Interviewer: A tryptophan sits in a loop near the end of our target, an archaeal DUF4258 domain-containing protein. Its sequence is: MIIVVIISEHAKEQLVKSGITENEVIEAIKNCEIIFEEIDPRFGTKKYSKLPLGTKSLIVVWFINKNNEEEVITAYWRRNRKWEK

The starting binder, a nanobody numbered sequentially along its chain, is: QVQLVESGGGSVQAGGSLRLSCAASGSVERIKIFGWFRQAPGKEREGVAALNLLIDIPYYADSVKGRFTVSLDNAKNTVYLQMNSLKPEDTALYYCAAALKSTSGQLNPDVYDYWGQGTQVTVSA

Predicted structure:
């Protein structure tokens, strides 16, 4: 099954600068839990997915675009809270 | 059960700074959002700042953006509100609050489950 995640060229450049691979972003969106959602006038429902990676987690922010595709807004590293395992 | 205890309130002249603390205890692992609220005499309680712990994103009321900063000391389970460039209209009783569910409207008091007793901040002209 081919899974399509839209990442703009600008977003790809920012991911590299932040030490984030495209595979990690795709993994977060496809296989990880959405931990938070909020309504945004620009994107509709912004979705926050978390990929745990040891003592830190990758947070990927994405939405469903007009073509019904998963599209990345941004991603960033977060140090896990003490109670997260 | 979650208990919240605020401290750090006091009196300060306009332009001054204060740092409020909110120590959380009990089932702190259940907390998803910390919030700071304030209520001045004759006014409704209003959201000031919040920190969504799941996504590590702060939220601020327009009236305090650029002057107030919310942060967390994860080791101490203590959330802070750094208040700079204080104005007389910042005078209020400041409350810490915790929400056990991650929902939108982080500055809406209705989404919060636990509340502290409040700490007074008084800013004189």
């Amino acid at each position: 099954m081919i899974i399509v995640v839209i990442i703009s060229e600008h977003a790809k450049e920012q991911l590299v600068k932040s030490g984030i691979t495209e595979n990690e972003v795709i993994e977060a969106i496809k296989n990880c839990e959405i931990i938070f959602e909020e309504i945004d006038p620009r994107f509709g429902t912004k979705k926050y997915s978390k990929l745990p990676l040891g003592t830190k987690s990758l947070i990927v922010v994405w939405f469903i675009n007009k073509n019904n595709e998963e599209e990345v807004i941004t991603a960033y590293w977060r140090r896990n809270r003490k109670w997260e395992k | 059960q979650v208990q919240l205890v605020e401290s750090g309130g006091g009196s300060v002249q306009a332009g001054g700074s204060l740092r409020l603390s909110c120590a959380a205890s009990g089932s702190v692992e259940r907390i998803k959002i910390f919030g700071w609220f304030r209520q001045a005499p004759g006014k409704e309680r209003e959201g000031v700042a919040a920190l969504n712990l799941l996504i590590d994103i702060p939220y601020y009321a327009d009236s305090v953006k650029g002057r107030f900063t919310v942060s967390l000391d994860n080791a101490k389970n203590t959330v802070y509100l750094q208040m700079n460039s204080l104005k007389p209209e910042d005078t209020a009783l400041y409350y810490c609050a915790a929400a056990l569910k991650s929902t939108s409207g982080q500055l809406n008091p209705d989404v919060y489950d636990y509340w502290g007793q409040g700490t007074q901040v008084t800013v004189s002209a």

How do they meet?

Designer: All structures and outcomes here are computed, and none is measured. That tryptophan, target Trp83, lies against Glu29 in the binder's CDR1 loop. In CDR2, Ile55 rests on target Phe36 and Tyr48, Asp56 forms a salt bridge with target Arg81, and Tyr59 hydrogen-bonds to target Glu38. Backbone hydrogen bonds tie binder residues 53 to 55 to target Arg81, Arg78 and Tyr76.

Interviewer: Suppose I claim that N52H+L54H+S102A binds better than the start. Do you agree?

Designer: I disagree; it's predicted to bind worse. In CDR2, His52 leans on target Phe36, which Asn52 only grazes, and His54 keeps the backbone bond to target Arg78. Ala102 in CDR3 stays peripheral. These contacts don't explain the decline.

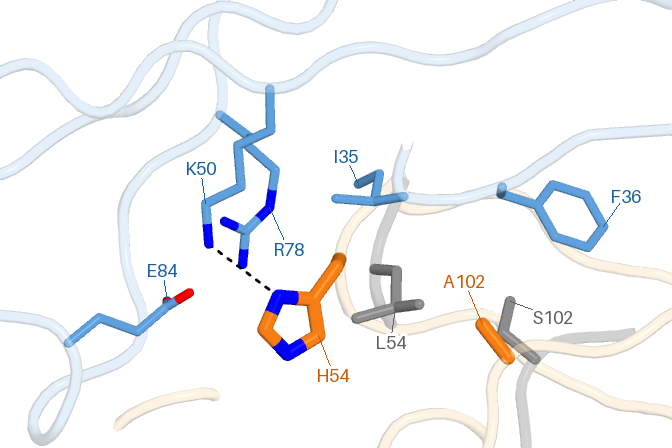
L54H and S102A near target Ile35, Phe36 and Arg78, with old side chains gray, new ones orange and target residues blue. These views use one predicted model apiece and draw its polar contacts as dashes; the description keeps to bonds found in a majority of the models.

Interviewer: Assume S102A comes in alone. Is binding predicted to drop?

Designer: No, it's predicted to rise. Ser102 only brushes target Ile35 and Phe36, whereas Ala102 settles against Phe36. A methyl group probably suits that ring better than a hydroxyl does, and the previous loss now points to one or both histidines. This mutant becomes the working design.

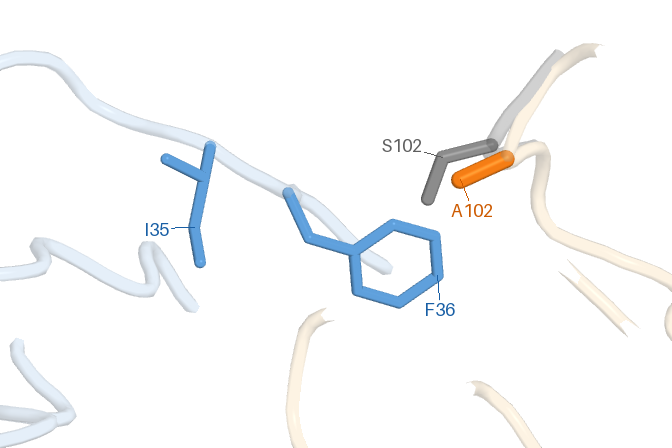
S102A beside target Ile35 and Phe36.

Interviewer: Would L54R+Y59I+S104G hurt binding?

Designer: Yes, it's predicted to hurt badly. No reliable binding arrangement emerges. Ile59 cannot make the tyrosine's hydrogen bond to target Glu38, and Arg54 puts positive charge where the binder meets target Arg78. Either could matter, as could the glycine in CDR3.

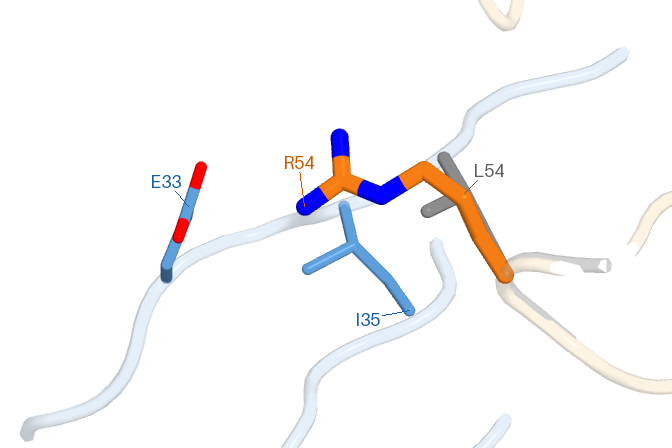
L54R with target Glu33 and Ile35.

Interviewer: Does L53A+I57V+S104G give the target a stronger partner than the working design?

Designer: No, a weaker one is expected. Ala53 adds a backbone bond to target Arg78, Val57 remains at the fringe of target Tyr76, and Gly104 gives up serine's faint contact with target Phe36 and Glu38. Trimming side chains may loosen the fit, but no single mutation can be blamed.

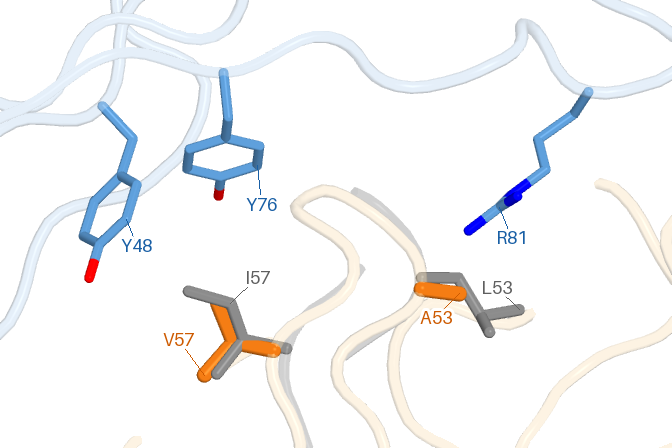
L53A and I57V near target Tyr48, Tyr76 and Arg81.

Interviewer: My claim is that Y59F improves on the working design. Agree or disagree?

Designer: Disagree; predicted binding is worse. Removing just the hydroxyl removes the hydrogen bond to target Glu38, and binder Ile55 also loses touch with target Ile35. That carboxylate appears to need a hydrogen-bond donor, which a bare ring lacks.

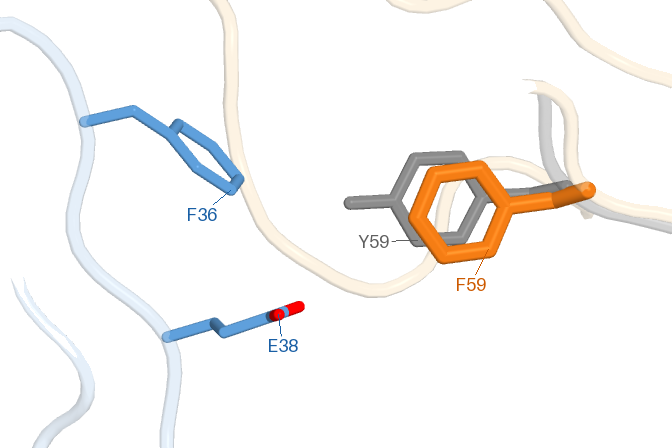
Y59F beside target Phe36 and Glu38.

Interviewer: With L53Y+D56E+T103I, is binding predicted to fall?

Designer: Yes, it's predicted to fall. Tyr53 adds packing against target Arg81 and Trp83, and Glu56 preserves the salt bridge to Arg81, while Ile103 loses a marginal contact with target Phe36. The interface looks richer, so the contacts leave this loss unexplained.

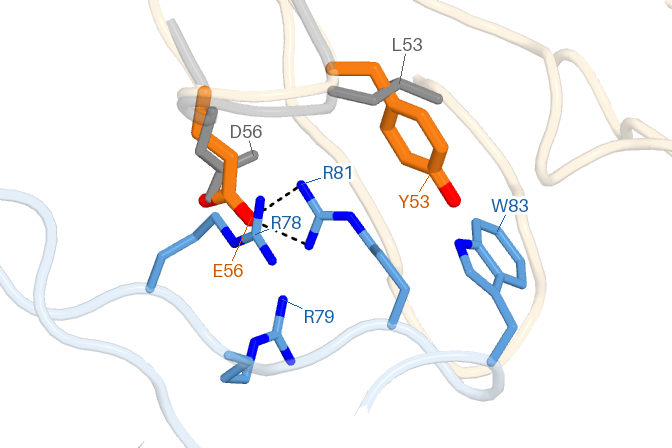
D56E and L53Y among target Arg78, Arg79, Arg81 and Trp83.

Interviewer: Would V28D weaken the binder's hold?

Designer: No, the prediction shows no real effect. Val28 in CDR1 only skims target Trp83, and Asp28 has no lasting contact. Binder Glu29 lets go of Trp83 while binder Lys32 and Leu54 take it up, perhaps an even trade. The working design keeps valine.

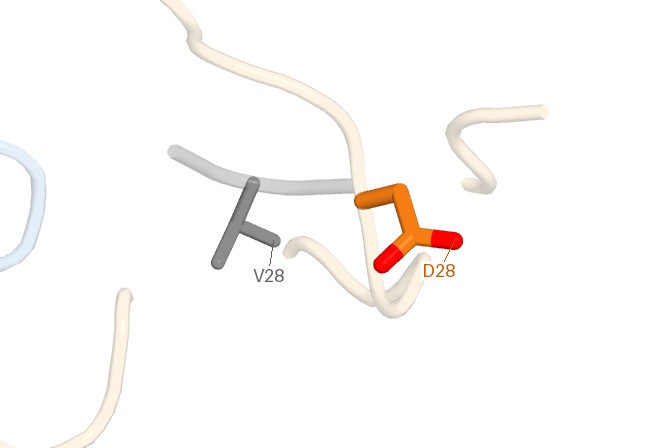
V28D, with the old binder laid onto the new pose and no target residue close enough to draw.

Interviewer: Does P109K make a stronger partner?

Designer: No, an equivalent one in the prediction. Neither proline nor lysine at this CDR3 position stays in contact with the target, which probably explains the indifference. Proline stays.

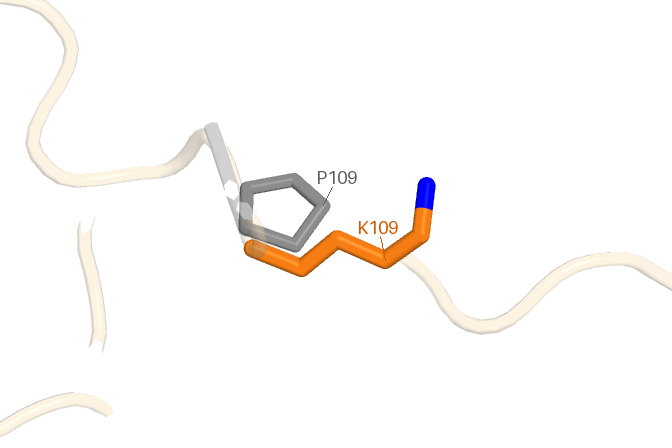
P109K, with no target residue close enough to draw.

Interviewer: Say I55E+D56E+S104Q beats the working design. Would you agree?

Designer: No, it's predicted to bind far worse. The model cannot place it convincingly. Ile55 normally nestles among target Ile35, Phe36 and Tyr48, and burying a charge there should be costly. That is my main suspect, though the other mutations may contribute.

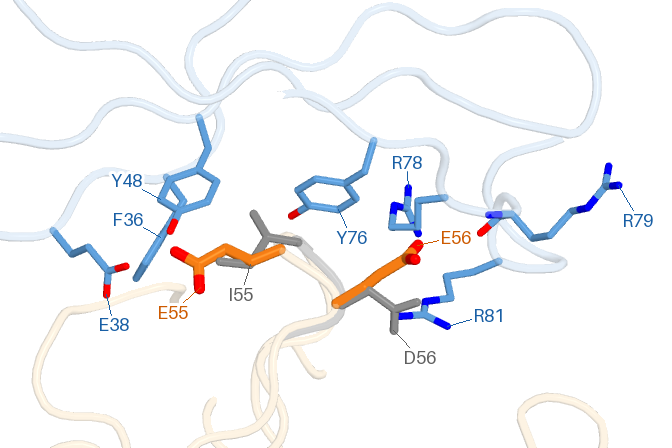
I55E and D56E laid onto the earlier design's pose, near target Phe36, Tyr48, Arg78 and Arg81.

Interviewer: Assume we introduce E29R. Does predicted binding drop?

Designer: No, it rises, and the working design takes on E29R. Arg29 lies against target Trp83 as glutamate does, but its positive, flat guanidinium group plausibly suits an aromatic face better. CDR2 also gains: Leu53 adds a backbone bond to target Arg78, and Asp56 now forms a salt bridge with that arginine too.

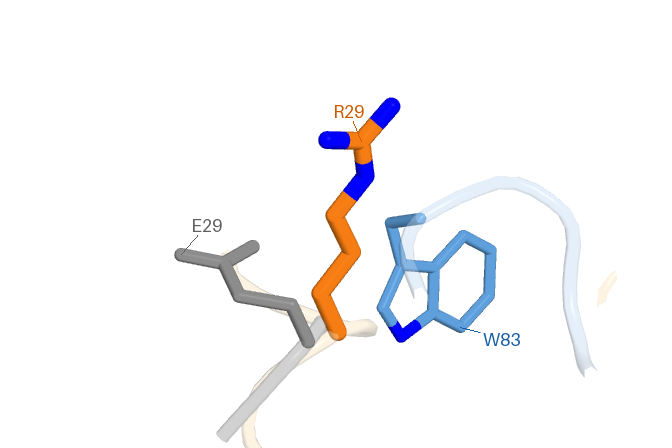
E29R beside target Trp83.

Interviewer: Would G105P+Q106V+D113N do harm?

Designer: No, it's actually predicted to help, so all three CDR3 mutations join the working design. Val106 presses on target Phe36, where glutamine makes only glancing contact, and binder Ser104 closes onto target Phe36 and Glu38. Positions 105 and 113 have no persistent contact before or after. Proline may stiffen the loop while valine supplies a nonpolar surface, but the credit belongs to the group.

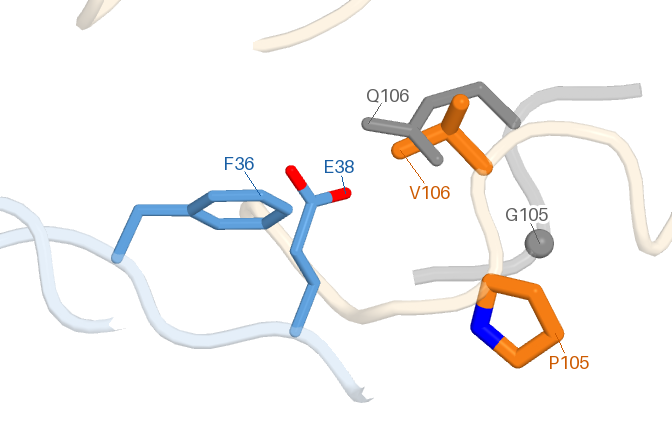
Q106V and G105P near target Phe36 and Glu38.

Interviewer: Is L53I+I55D+Y59D a stronger partner for the target?

Designer: No, a much weaker one is predicted. It finds no dependable pose. Asp55 would bring charge into the target's hydrophobic patch, and Asp59 would face target Glu38 with a like charge in place of a hydrogen bond. Both are plausible causes, and the effect of Ile53 can't be separated.

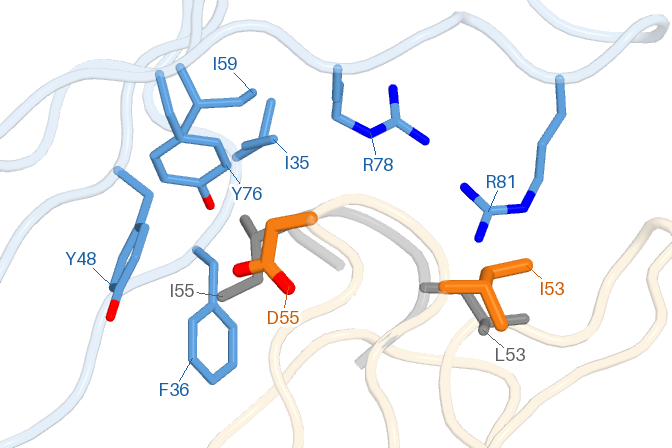
I55D and L53I laid onto the earlier design's pose, near target Ile35, Phe36, Tyr48, Arg78 and Arg81.

Interviewer: I claim L53W is the better binder. Agree?

Designer: Disagree; it's predicted to be far worse. Trp53 gains packing on target Arg81 and Trp83 but loses the backbone bond that Leu53 makes to target Arg78. The bulky ring may push CDR2 out of position.

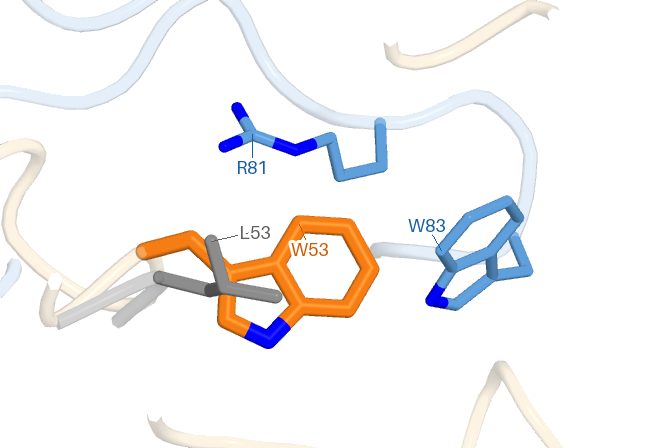
L53W beside target Arg81 and Trp83.

Interviewer: And with N52L, is binding expected to drop?

Designer: Yes, it's expected to drop sharply. Leu52 packs against target Phe36, which asparagine hardly reaches, and binder Ser104 gains a hydrogen bond to the backbone of target Glu37. Neither explains the loss. Asparagine may support the shape of CDR2, which would also fit the earlier decline with histidine there.

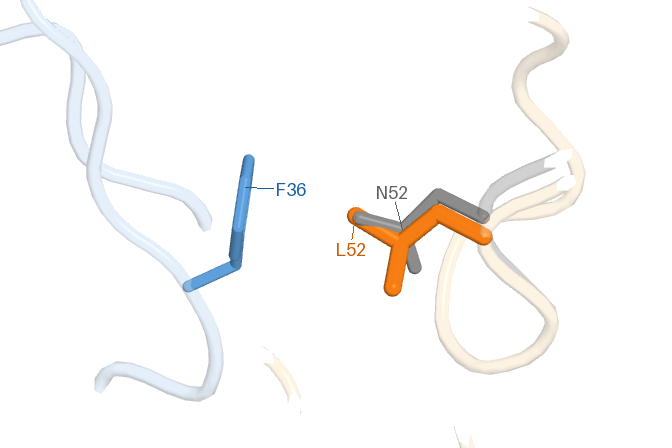
N52L beside target Phe36.

Interviewer: Would L53W+I55V+D56Q hurt?

Designer: Yes, heavily, according to the prediction. Val55 retains isoleucine's contacts, but Trp53 lacks leucine's backbone bonds to target Arg78 and Arg81. Neutral Gln56 trades the salt bridges with those arginines for a hydrogen bond to the backbone of target Arg79. Since L53W alone is so damaging, the cost of the others is unclear.

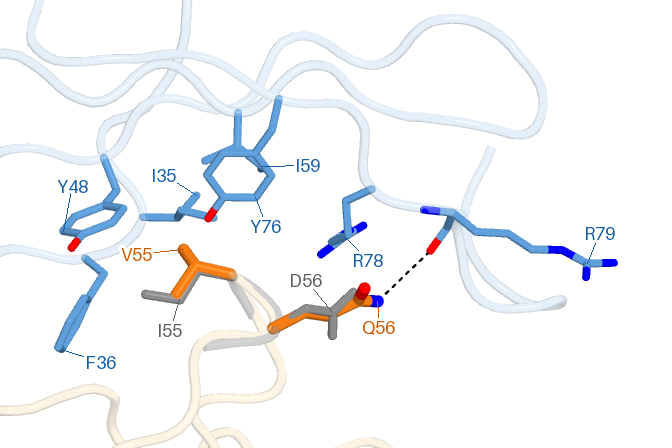
I55V and D56Q near target Ile35, Phe36, Tyr48, Arg78 and Arg79.

Interviewer: Does N52H+Y59D+S104E give the target a stronger partner?

Designer: No, a far weaker one is predicted. No trustworthy complex forms. Tyr59 and Ser104 both contact target Glu38, so making them acidic probably causes repulsion. Replacing Asn52 may add to the damage.

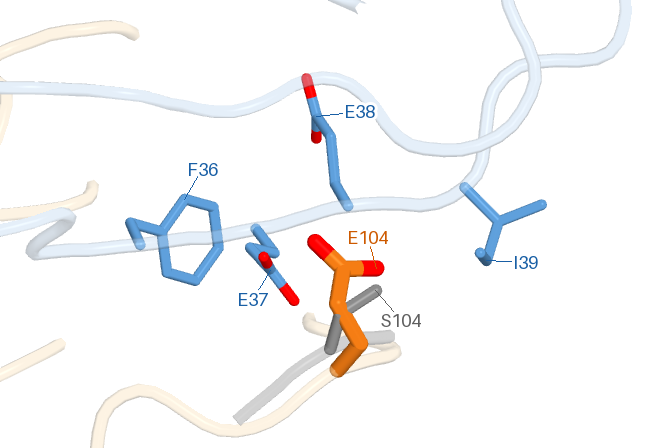
S104E near target Phe36, Glu37, Glu38 and Ile39.

Interviewer: Which design comes out best overall?

Designer: The one carrying E29R+S102A+G105P+Q106V+D113N. It has a confidently modelled interface and is predicted to bind far better than the start. Its sequence is: QVQLVESGGGSVQAGGSLRLSCAASGSVRRIKIFGWFRQAPGKEREGVAALNLLIDIPYYADSVKGRFTVSLDNAKNTVYLQMNSLKPEDTALYYCAAALKATSPVLNPDVYNYWGQGTQVTVSA

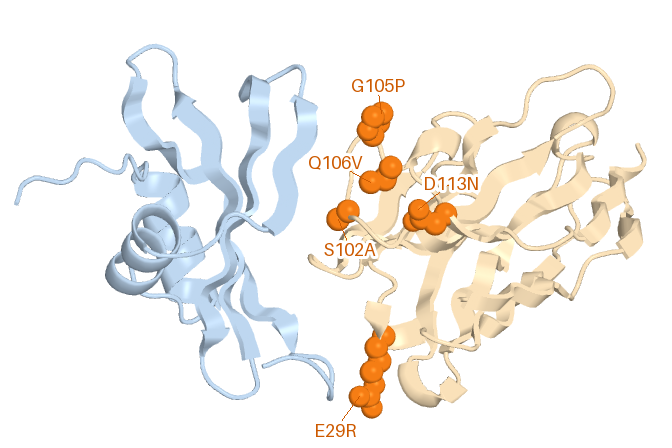
The whole final complex, with the target pale blue, the binder pale orange and side chains that differ from the start as orange spheres.

Interviewer: So what does this target want from a binder?

Designer: The predictions favor keeping CDR2 intact. That means a hydrophobic side chain at binder position 55 against target Ile35, Phe36 and Tyr48, aspartate at 56 between target Arg78 and Arg81, and tyrosine at 59 donating a hydrogen bond to target Glu38. Leucines at 53 and 54 provide backbone bonds to the arginines, and Asn52 is worth keeping despite its minimal contact.

Around that core, they favor arginine at binder position 29 against target Trp83, and a compact CDR3 surface of Ala102, Ser104 and Val106 over target Phe36, with Pro105 and Asn113 accompanying the valine. They argue against tryptophan at 53 and leucine at 52 and, from combined mutations only, against acids at 55, 59 or 104. Extra contact alone is a poor guide, since several mutants that add packing are predicted to bind worse.